# Designing a minibinder against a bacterial NTP pyrophosphohydrolase

Target, a bacterial NTP pyrophosphohydrolase: MELLAKPGVGGIIEHTLNGVNYILLQKRYKDDAPLESGMIEIPAGKIREFENIFDCLRREVFEETGLEVIEIEGEYESILVEMNGYKVVNYQPFACSQNIMGEYPIMVQTFICRVQGKIISQSNETKNVRWVSLDTLKEMLLNQEDRFYPMHITTLRKYITYMELRSKRDS

Starting minibinder: LYENYKEKIDALLNAADNFLEYKDKKGAKGFIADLTDDEDVVEKGIDYLNEISKEEEYDLDEVAQDILDMIES

Folding the sequences together gives this model.
Amino acid sequence: MELLAKPGVGGIIEHTLNGVNYILLQKRYKDDAPLESGMIEIPAGKIREFENIFDCLRREVFEETGLEVIEIEGEYESILVEMNGYKVVNYQPFACSQNIMGEYPIMVQTFICRVQGKIISQSNETKNVRWVSLDTLKEMLLNQEDRFYPMHITTLRKYITYMELRSKRDS
Amino acid sequence: LYENYKEKIDALLNAADNFLEYKDKKGAKGFIADLTDDEDVVEKGIDYLNEISKEEEYDLDEVAQDILDMIES
Repeated sequence: MELLAKPGVGGIIEHTLNGVNYILLQKRYKDDAPLESGMIEIPAGKIREFENIFDCLRREVFEETGLEVIEIEGEYESILVEMNGYKVVNYQPFACSQNIMGEYPIMVQTFICRVQGKIISQSNETKNVRWVSLDTLKEMLLNQEDRFYPMHITTLRKYITYMELRSKRDS
Repeated sequence: LYENYKEKIDALLNAADNFLEYKDKKGAKGFIADLTDDEDVVEKGIDYLNEISKEEEYDLDEVAQDILDMIES
């Protein structure tokens, strides 16, 4: 049997409070992979068979954080075609990253999204889910990148650049 | 504005964790400043977090409650 890559989805969850821009970060929890436990990550999970990717993102964010996704950038522009027993959604994520070496062959499609609700102090998962300011995210990516789950480093760097360009256009 | 005790404590848990785990002073200020317009109280909360950061152990729930007490005193 051919071994295949695993499809994943992640969310860069934006929040603004009192003039400060944040994203949601959490601590990775892996009982059987202690090297990865405690690494900083964004909410993410694997896509189930035939699961619409936007539904997957909403499910994974809710399961991990208790937050309700109310907007996903790119979802409105997506296109749906149903024909001959296929139902195909066409979309464009903010970024896609792929592990091409080692033991975990994951591909993560990452979307920028916004949420409502409050973080539930989890009952079944020991993740430390917190809003972290973009200034601190940038500093950590420059000076402490080894704290991050590697799948997210390049995507988060791209996000910081994207936000800096977006800020210039709005000013 | 936060309307109830749990929402306020959750915000202050985020503020405390921002400062103590991520060294995120700006982020902590944002959460504290959302709960009070008194800039002196915001700075007291940050100063308190700075003192806590020098301890080997702390209880995050107690830290959040202490800051709430500053806001509501």

Nothing here was measured experimentally; all structures and binding effects are computational predictions.

## The end of helix 1 and the following loop

Step 1. With Asp17 to Asn and Tyr22 to Asn, the binder was predicted to grip worse than the starting design, which remained the reference (the best design so far). Binder Asp17 had formed a salt bridge with target Arg130, which neutral Asn only grazed. Binder Tyr22 had rested against target Ile40, Val132 and Met140, whereas Asn22 reached only Thr136. Losing either the charge pair or the hydrophobic contact could have been costly.

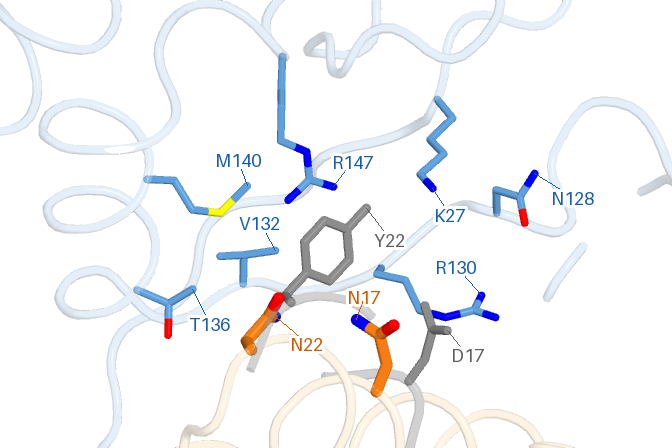
Binder Tyr22 to Asn and Asp17 to Asn near target Arg130, Val132 and Met140, with old side chains gray, new ones orange and target residues blue. Dashes in these pictures mark polar contacts in a single prediction; the text counts only contacts that most of the models share.

Step 2. Against the reference, the variant with Asp24 to Glu and Phe31 to Pro was probably a far weaker binder. It could not be placed reliably on the target. Binder Asp24 had hydrogen-bonded to target Ser133 and Thr136, and Phe31 had lain against target Leu17, Tyr22 and Trp131. Glu may have overreached, while proline removed a ring and may have distorted helix 2.

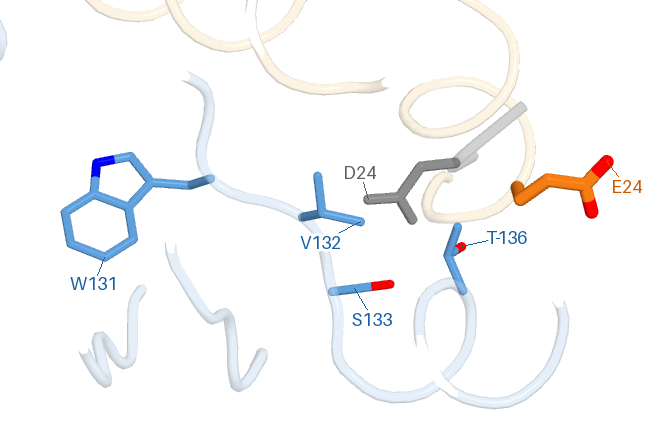
Binder Asp24 to Glu, laid onto the earlier pose, near target Ser133 and Thr136.

Step 3. Swapping Asp17 to Ser, Lys23 to Asn, Lys26 to Leu and Phe31 to Met was expected to leave a far weaker binder. No dependable complex emerged. Binder Lys23 had hardly met the target, but the other changes removed the Phe31 ring and the charges that paired Asp17 with target Arg130 and Lys26 with target Asp135.

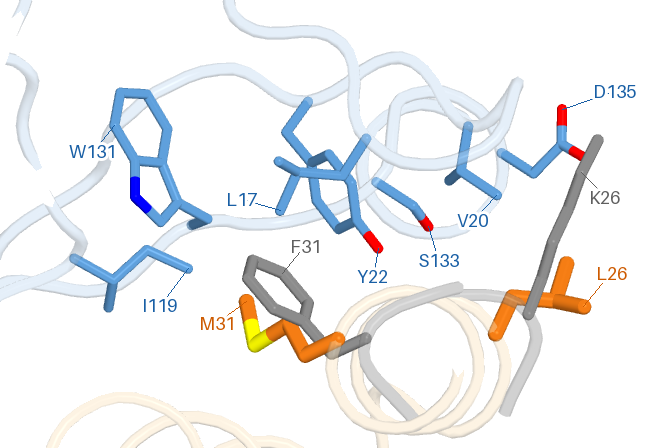
Binder Phe31 to Met and Lys26 to Leu near target Leu17, Val20, Trp131 and Asp135.

Step 4. With Tyr2 to Gln, Asn18 to Tyr, Tyr22 to Asp and Lys23 to Gln, the predicted grip was much worse. The binding position was again uncertain. Binder residues 2 and 23 had made little contact, while Asn18 had hydrogen-bonded to the backbone of target Trp131. Asp22 would have brought charge to a hydrophobic patch, one plausible cause among several.

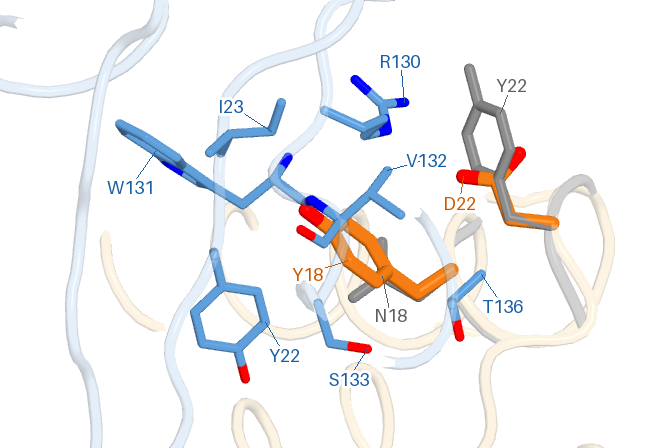
Binder Tyr22 to Asp and Asn18 to Tyr, laid onto the earlier pose, near target Arg130, Trp131 and Val132.

## Along helix 1

Step 5. The variant with Asn14 to Gln and Tyr22 to Trp was probably a stronger binder than the reference, and took its place. Binder Trp22 kept tyrosine's contacts with target Ile40, Val132 and Met140 and also reached Leu25, Lys27 and Arg130. Binder Gln14 lost asparagine's hydrogen bond to the target Trp131 backbone, and Glu21 lost its salt bridges. The broader ring may have outweighed these losses, though neither change was tested alone.

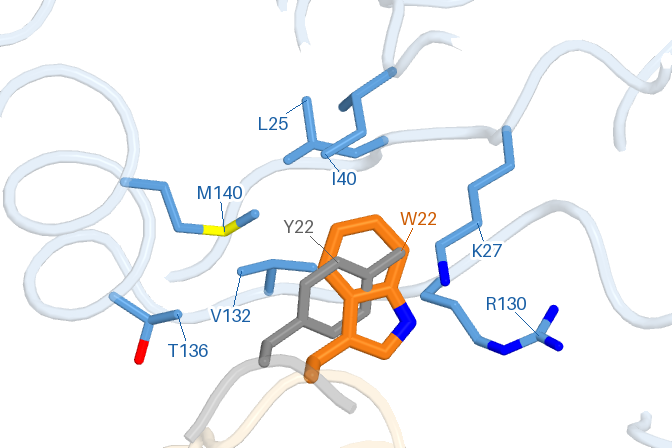
Binder Tyr22 to Trp among target Leu25, Lys27, Ile40, Val132 and Met140.

Step 6. Swapping Leu13 to Ser, Asp17 to Ser, Gly30 to Ala and Asp61 to Glu was expected to weaken binding greatly. Binder residues 13 and 61 made no lasting target contact before or after. Ser17 offered target Arg130 a hydrogen bond in place of a salt bridge. Binder Ala30 kept its backbone bond to target Asn18 and now touched Val20. Lost charge or crowding might explain the result, but the contacts did not account for its size.

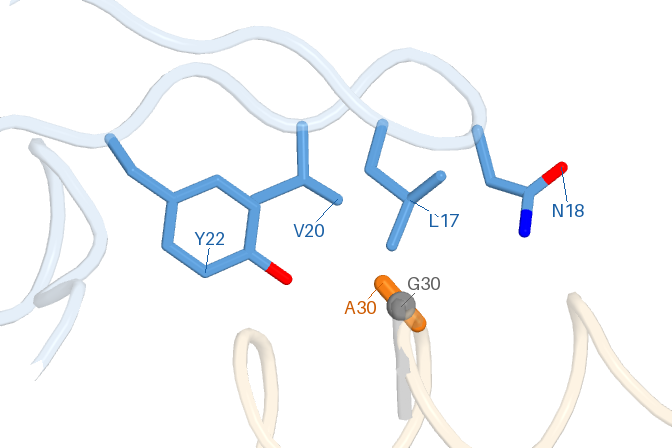
Binder Gly30 to Ala beside target Asn18 and Val20.

Step 7. With Asp17 to Trp and Trp22 to Leu, the binder was predicted to grip far worse. The modelled arrangement was unreliable. Binder residue 17 could no longer form a salt bridge with target Arg130, and leucine, though hydrophobic, may have been too small to span target Leu25, Ile40 and Met140.

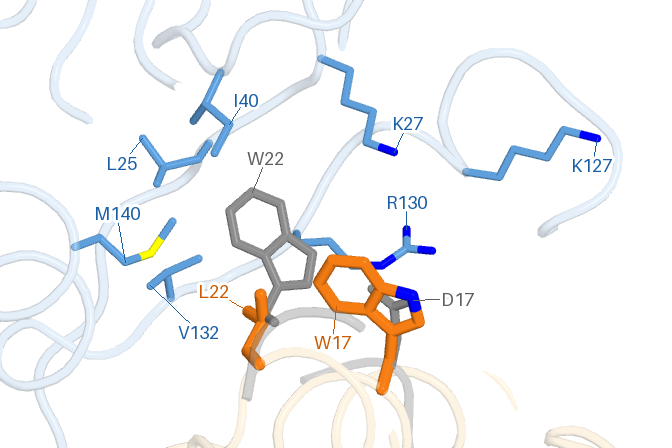
Binder Trp22 to Leu and Asp17 to Trp near target Leu25, Ile40, Arg130 and Met140.

Step 8. Compared with the reference, the variant with Leu1 to Ser, Glu3 to Asp, Asn4 to Thr and Asn18 to Ile was probably the stronger binder. It became the new reference. Binder residues 1, 3 and 4 stayed clear of the target. Ile18 gave up the hydrogen bond to target Trp131 and leaned on Arg130, whose long side chain offers nonpolar surface as well as charge. Binder Gln14 also settled against that arginine, and Glu7 gained a salt bridge with target Lys118. Any of these gains could have helped.

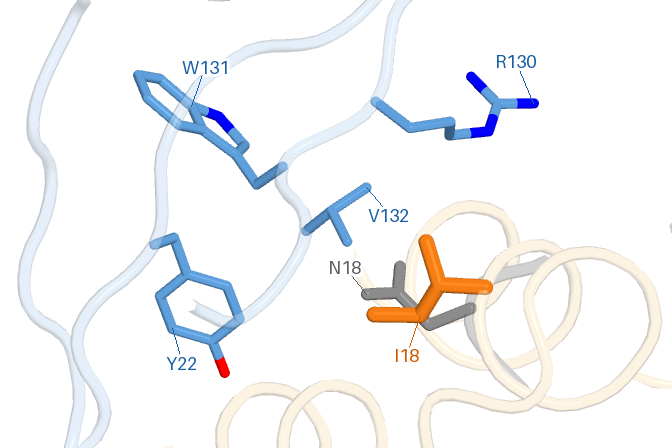
Binder Asn18 to Ile beside target Arg130 and Trp131.

Step 9. Swapping Lys6 to Glu and Leu13 to Ile was expected to give a stronger binder, and both changes were carried forward. Binder residue 6 remained out of contact. Unlike Leu13, Ile13 nestled against target Ser121 and Gln122. Binder Ser1 and Tyr2 now met target Lys118, and Asp10 met Ile120, although Glu7 lost its salt bridge. The start of the binder seemed to sit more closely along this target loop.

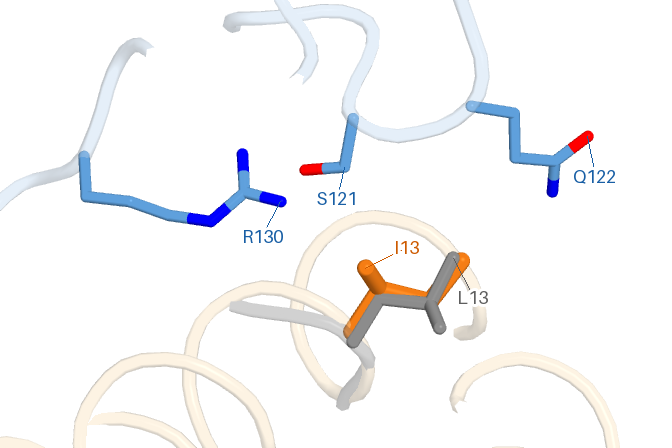
Binder Leu13 to Ile beside target Ser121 and Gln122.

## Helix 2 and the region around target Trp131

Step 10. With Phe31 to Trp and Asp34 to Pro, the predicted grip was far worse. Binder Trp31 kept phenylalanine's partners and added target His15, while Pro34 kept target Leu17 and added Asn18. However, binder Tyr2 and Asp10 lost contacts with the target's Lys118 to Ser121 loop. The larger ring or the rigid proline may have shifted the binder, so local gains can mislead.

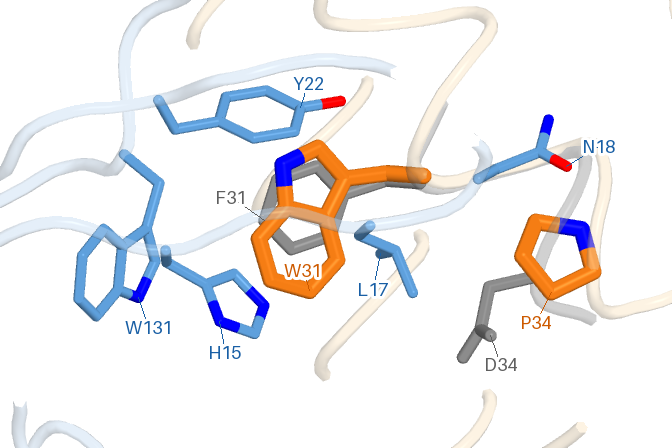
Binder Phe31 to Trp and Asp34 to Pro near target His15, Leu17, Asn18, Tyr22 and Trp131.

Step 11. Relative to the reference, the variant with Gln14 to Asn, Ile18 to Asp, Trp22 to Phe and Gly30 to Ala was probably far weaker at binding. Binder Asn14 kept the hydrogen bond that Gln14 had by then formed to the target Trp131 backbone, but lacked its bond to Val129. Binder Asp18 gained a salt bridge with target Arg130, and Ala30 touched target Val20. Binder Phe22 kept target Met140 but lost Leu25, Lys27, Ile40 and Val132. The new charge pair apparently could not offset such losses.

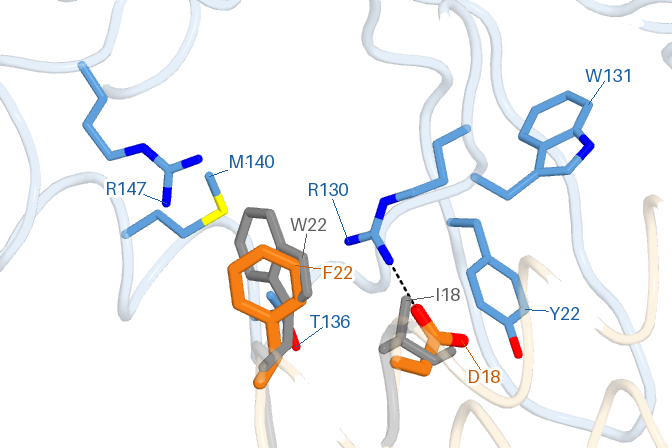
Binder Trp22 to Phe and Ile18 to Asp near target Arg130, Thr136 and Met140, with the old binder laid onto the new pose.

Step 12. Swapping Asp17 to Asn and Gly27 to Ala was expected to leave a much weaker binder. No trustworthy placement was found. Asn17 lacked the charge that paired with target Arg130. The backbone of binder Gly27 had hydrogen-bonded to target Tyr22, a close approach that may have left no room for a methyl group.

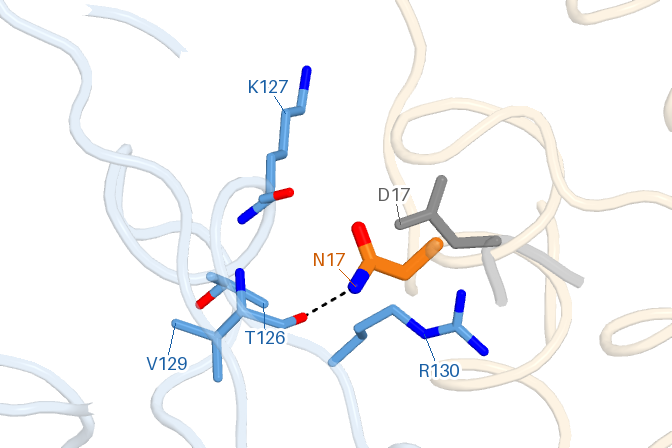
Binder Asp17 to Asn near target Arg130.

## Polar contacts across the interface

Step 13. With Glu7 to Tyr and Asp24 to Asn, the binder was predicted to grip far worse. Its position on the target was unresolved. Binder Glu7 had rested on target Lys118, and Asp24 had bonded to target Ser133 and Thr136. Asn keeps aspartate's length without its charge, and Glu in step 2 did the reverse. Both properties may matter, although each change had a companion.

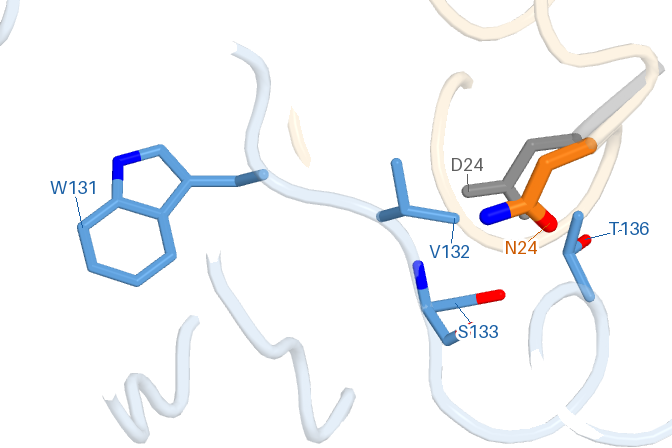
Binder Asp24 to Asn, laid onto the earlier pose, near target Ser133 and Thr136.

Step 14. Beside the reference, the variant with Ile13 to Ala and Gly30 to Asn was probably the weaker binder. Binder Ala13 lost target Ser121 and Gln122, and Tyr2 and Asp10 also lost contacts along that loop. Binder Asn30 traded its backbone bond with target Asn18 for hydrogen bonds to target Tyr22 and the Leu17 backbone. These apparently did not repay the looser fit of helix 1.

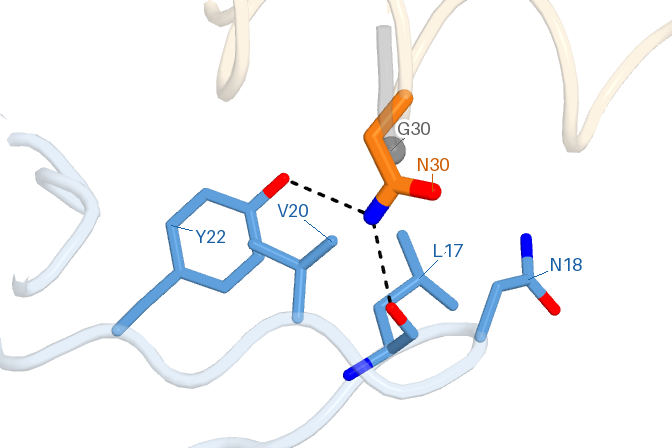
Binder Gly30 to Asn near target Leu17, Asn18, Val20 and Tyr22.

Step 15. Swapping Glu7 to Asp and Asp17 to Gln was expected to weaken binding. Binder Asp7 formed a salt bridge with target Lys118, but Ser1 and Tyr2 lost hold of that lysine. Gln17 only hydrogen-bonded to target Arg130, and binder Glu21 took over the salt bridge, seemingly without making up the difference.

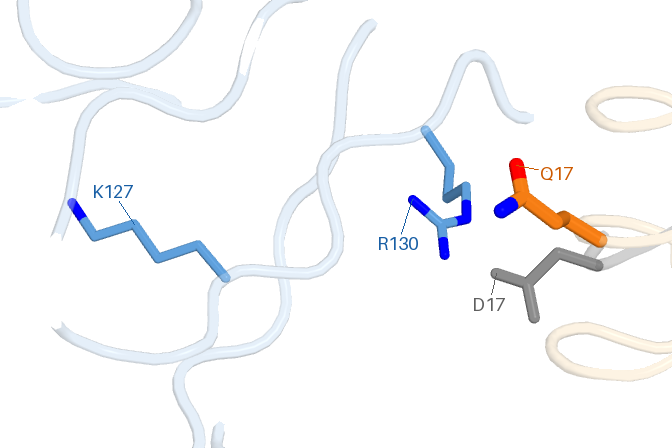
Binder Asp17 to Gln near target Lys127 and Arg130.

## What this target wants from a binder

The best design, predicted to bind far better than the start and with a confidently modelled interface, carried the changes from steps 5, 8 and 9: SYDTYEEKIDALIQAADIFLEWKDKKGAKGFIADLTDDEDVVEKGIDYLNEISKEEEYDLDEVAQDILDMIES

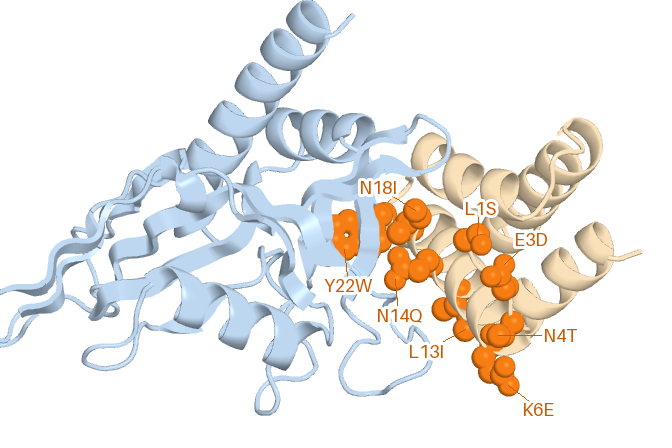
The final complex, with the target pale blue, the binder pale orange and side chains differing from the start as orange spheres.

Because changes always came in groups, each preference is an inference. The predictions favored a broad aromatic side chain, Trp, at binder position 22, covering target Leu25, Ile40, Val132 and Met140. Around target Arg130 they favored binder Asp17 for charge and Ile18 for nonpolar contact, with Gln14 bonding to the nearby target backbone. Binder Ile13 suited target Ser121 and Gln122, while Ser1, Tyr2, Glu7 and Asp10 extended the interface along that loop.

Further along the binder, the predictions favored keeping Asp24 at target Ser133 and Thr136, Lys26 opposite target Asp135, and Phe31 against target Leu17, Tyr22 and Trp131. They disfavored neutral replacements for binder Asp17, smaller residues at 22, side chains on Gly27 or Gly30, proline in helix 2, and local gains that cost helix 1 its contacts.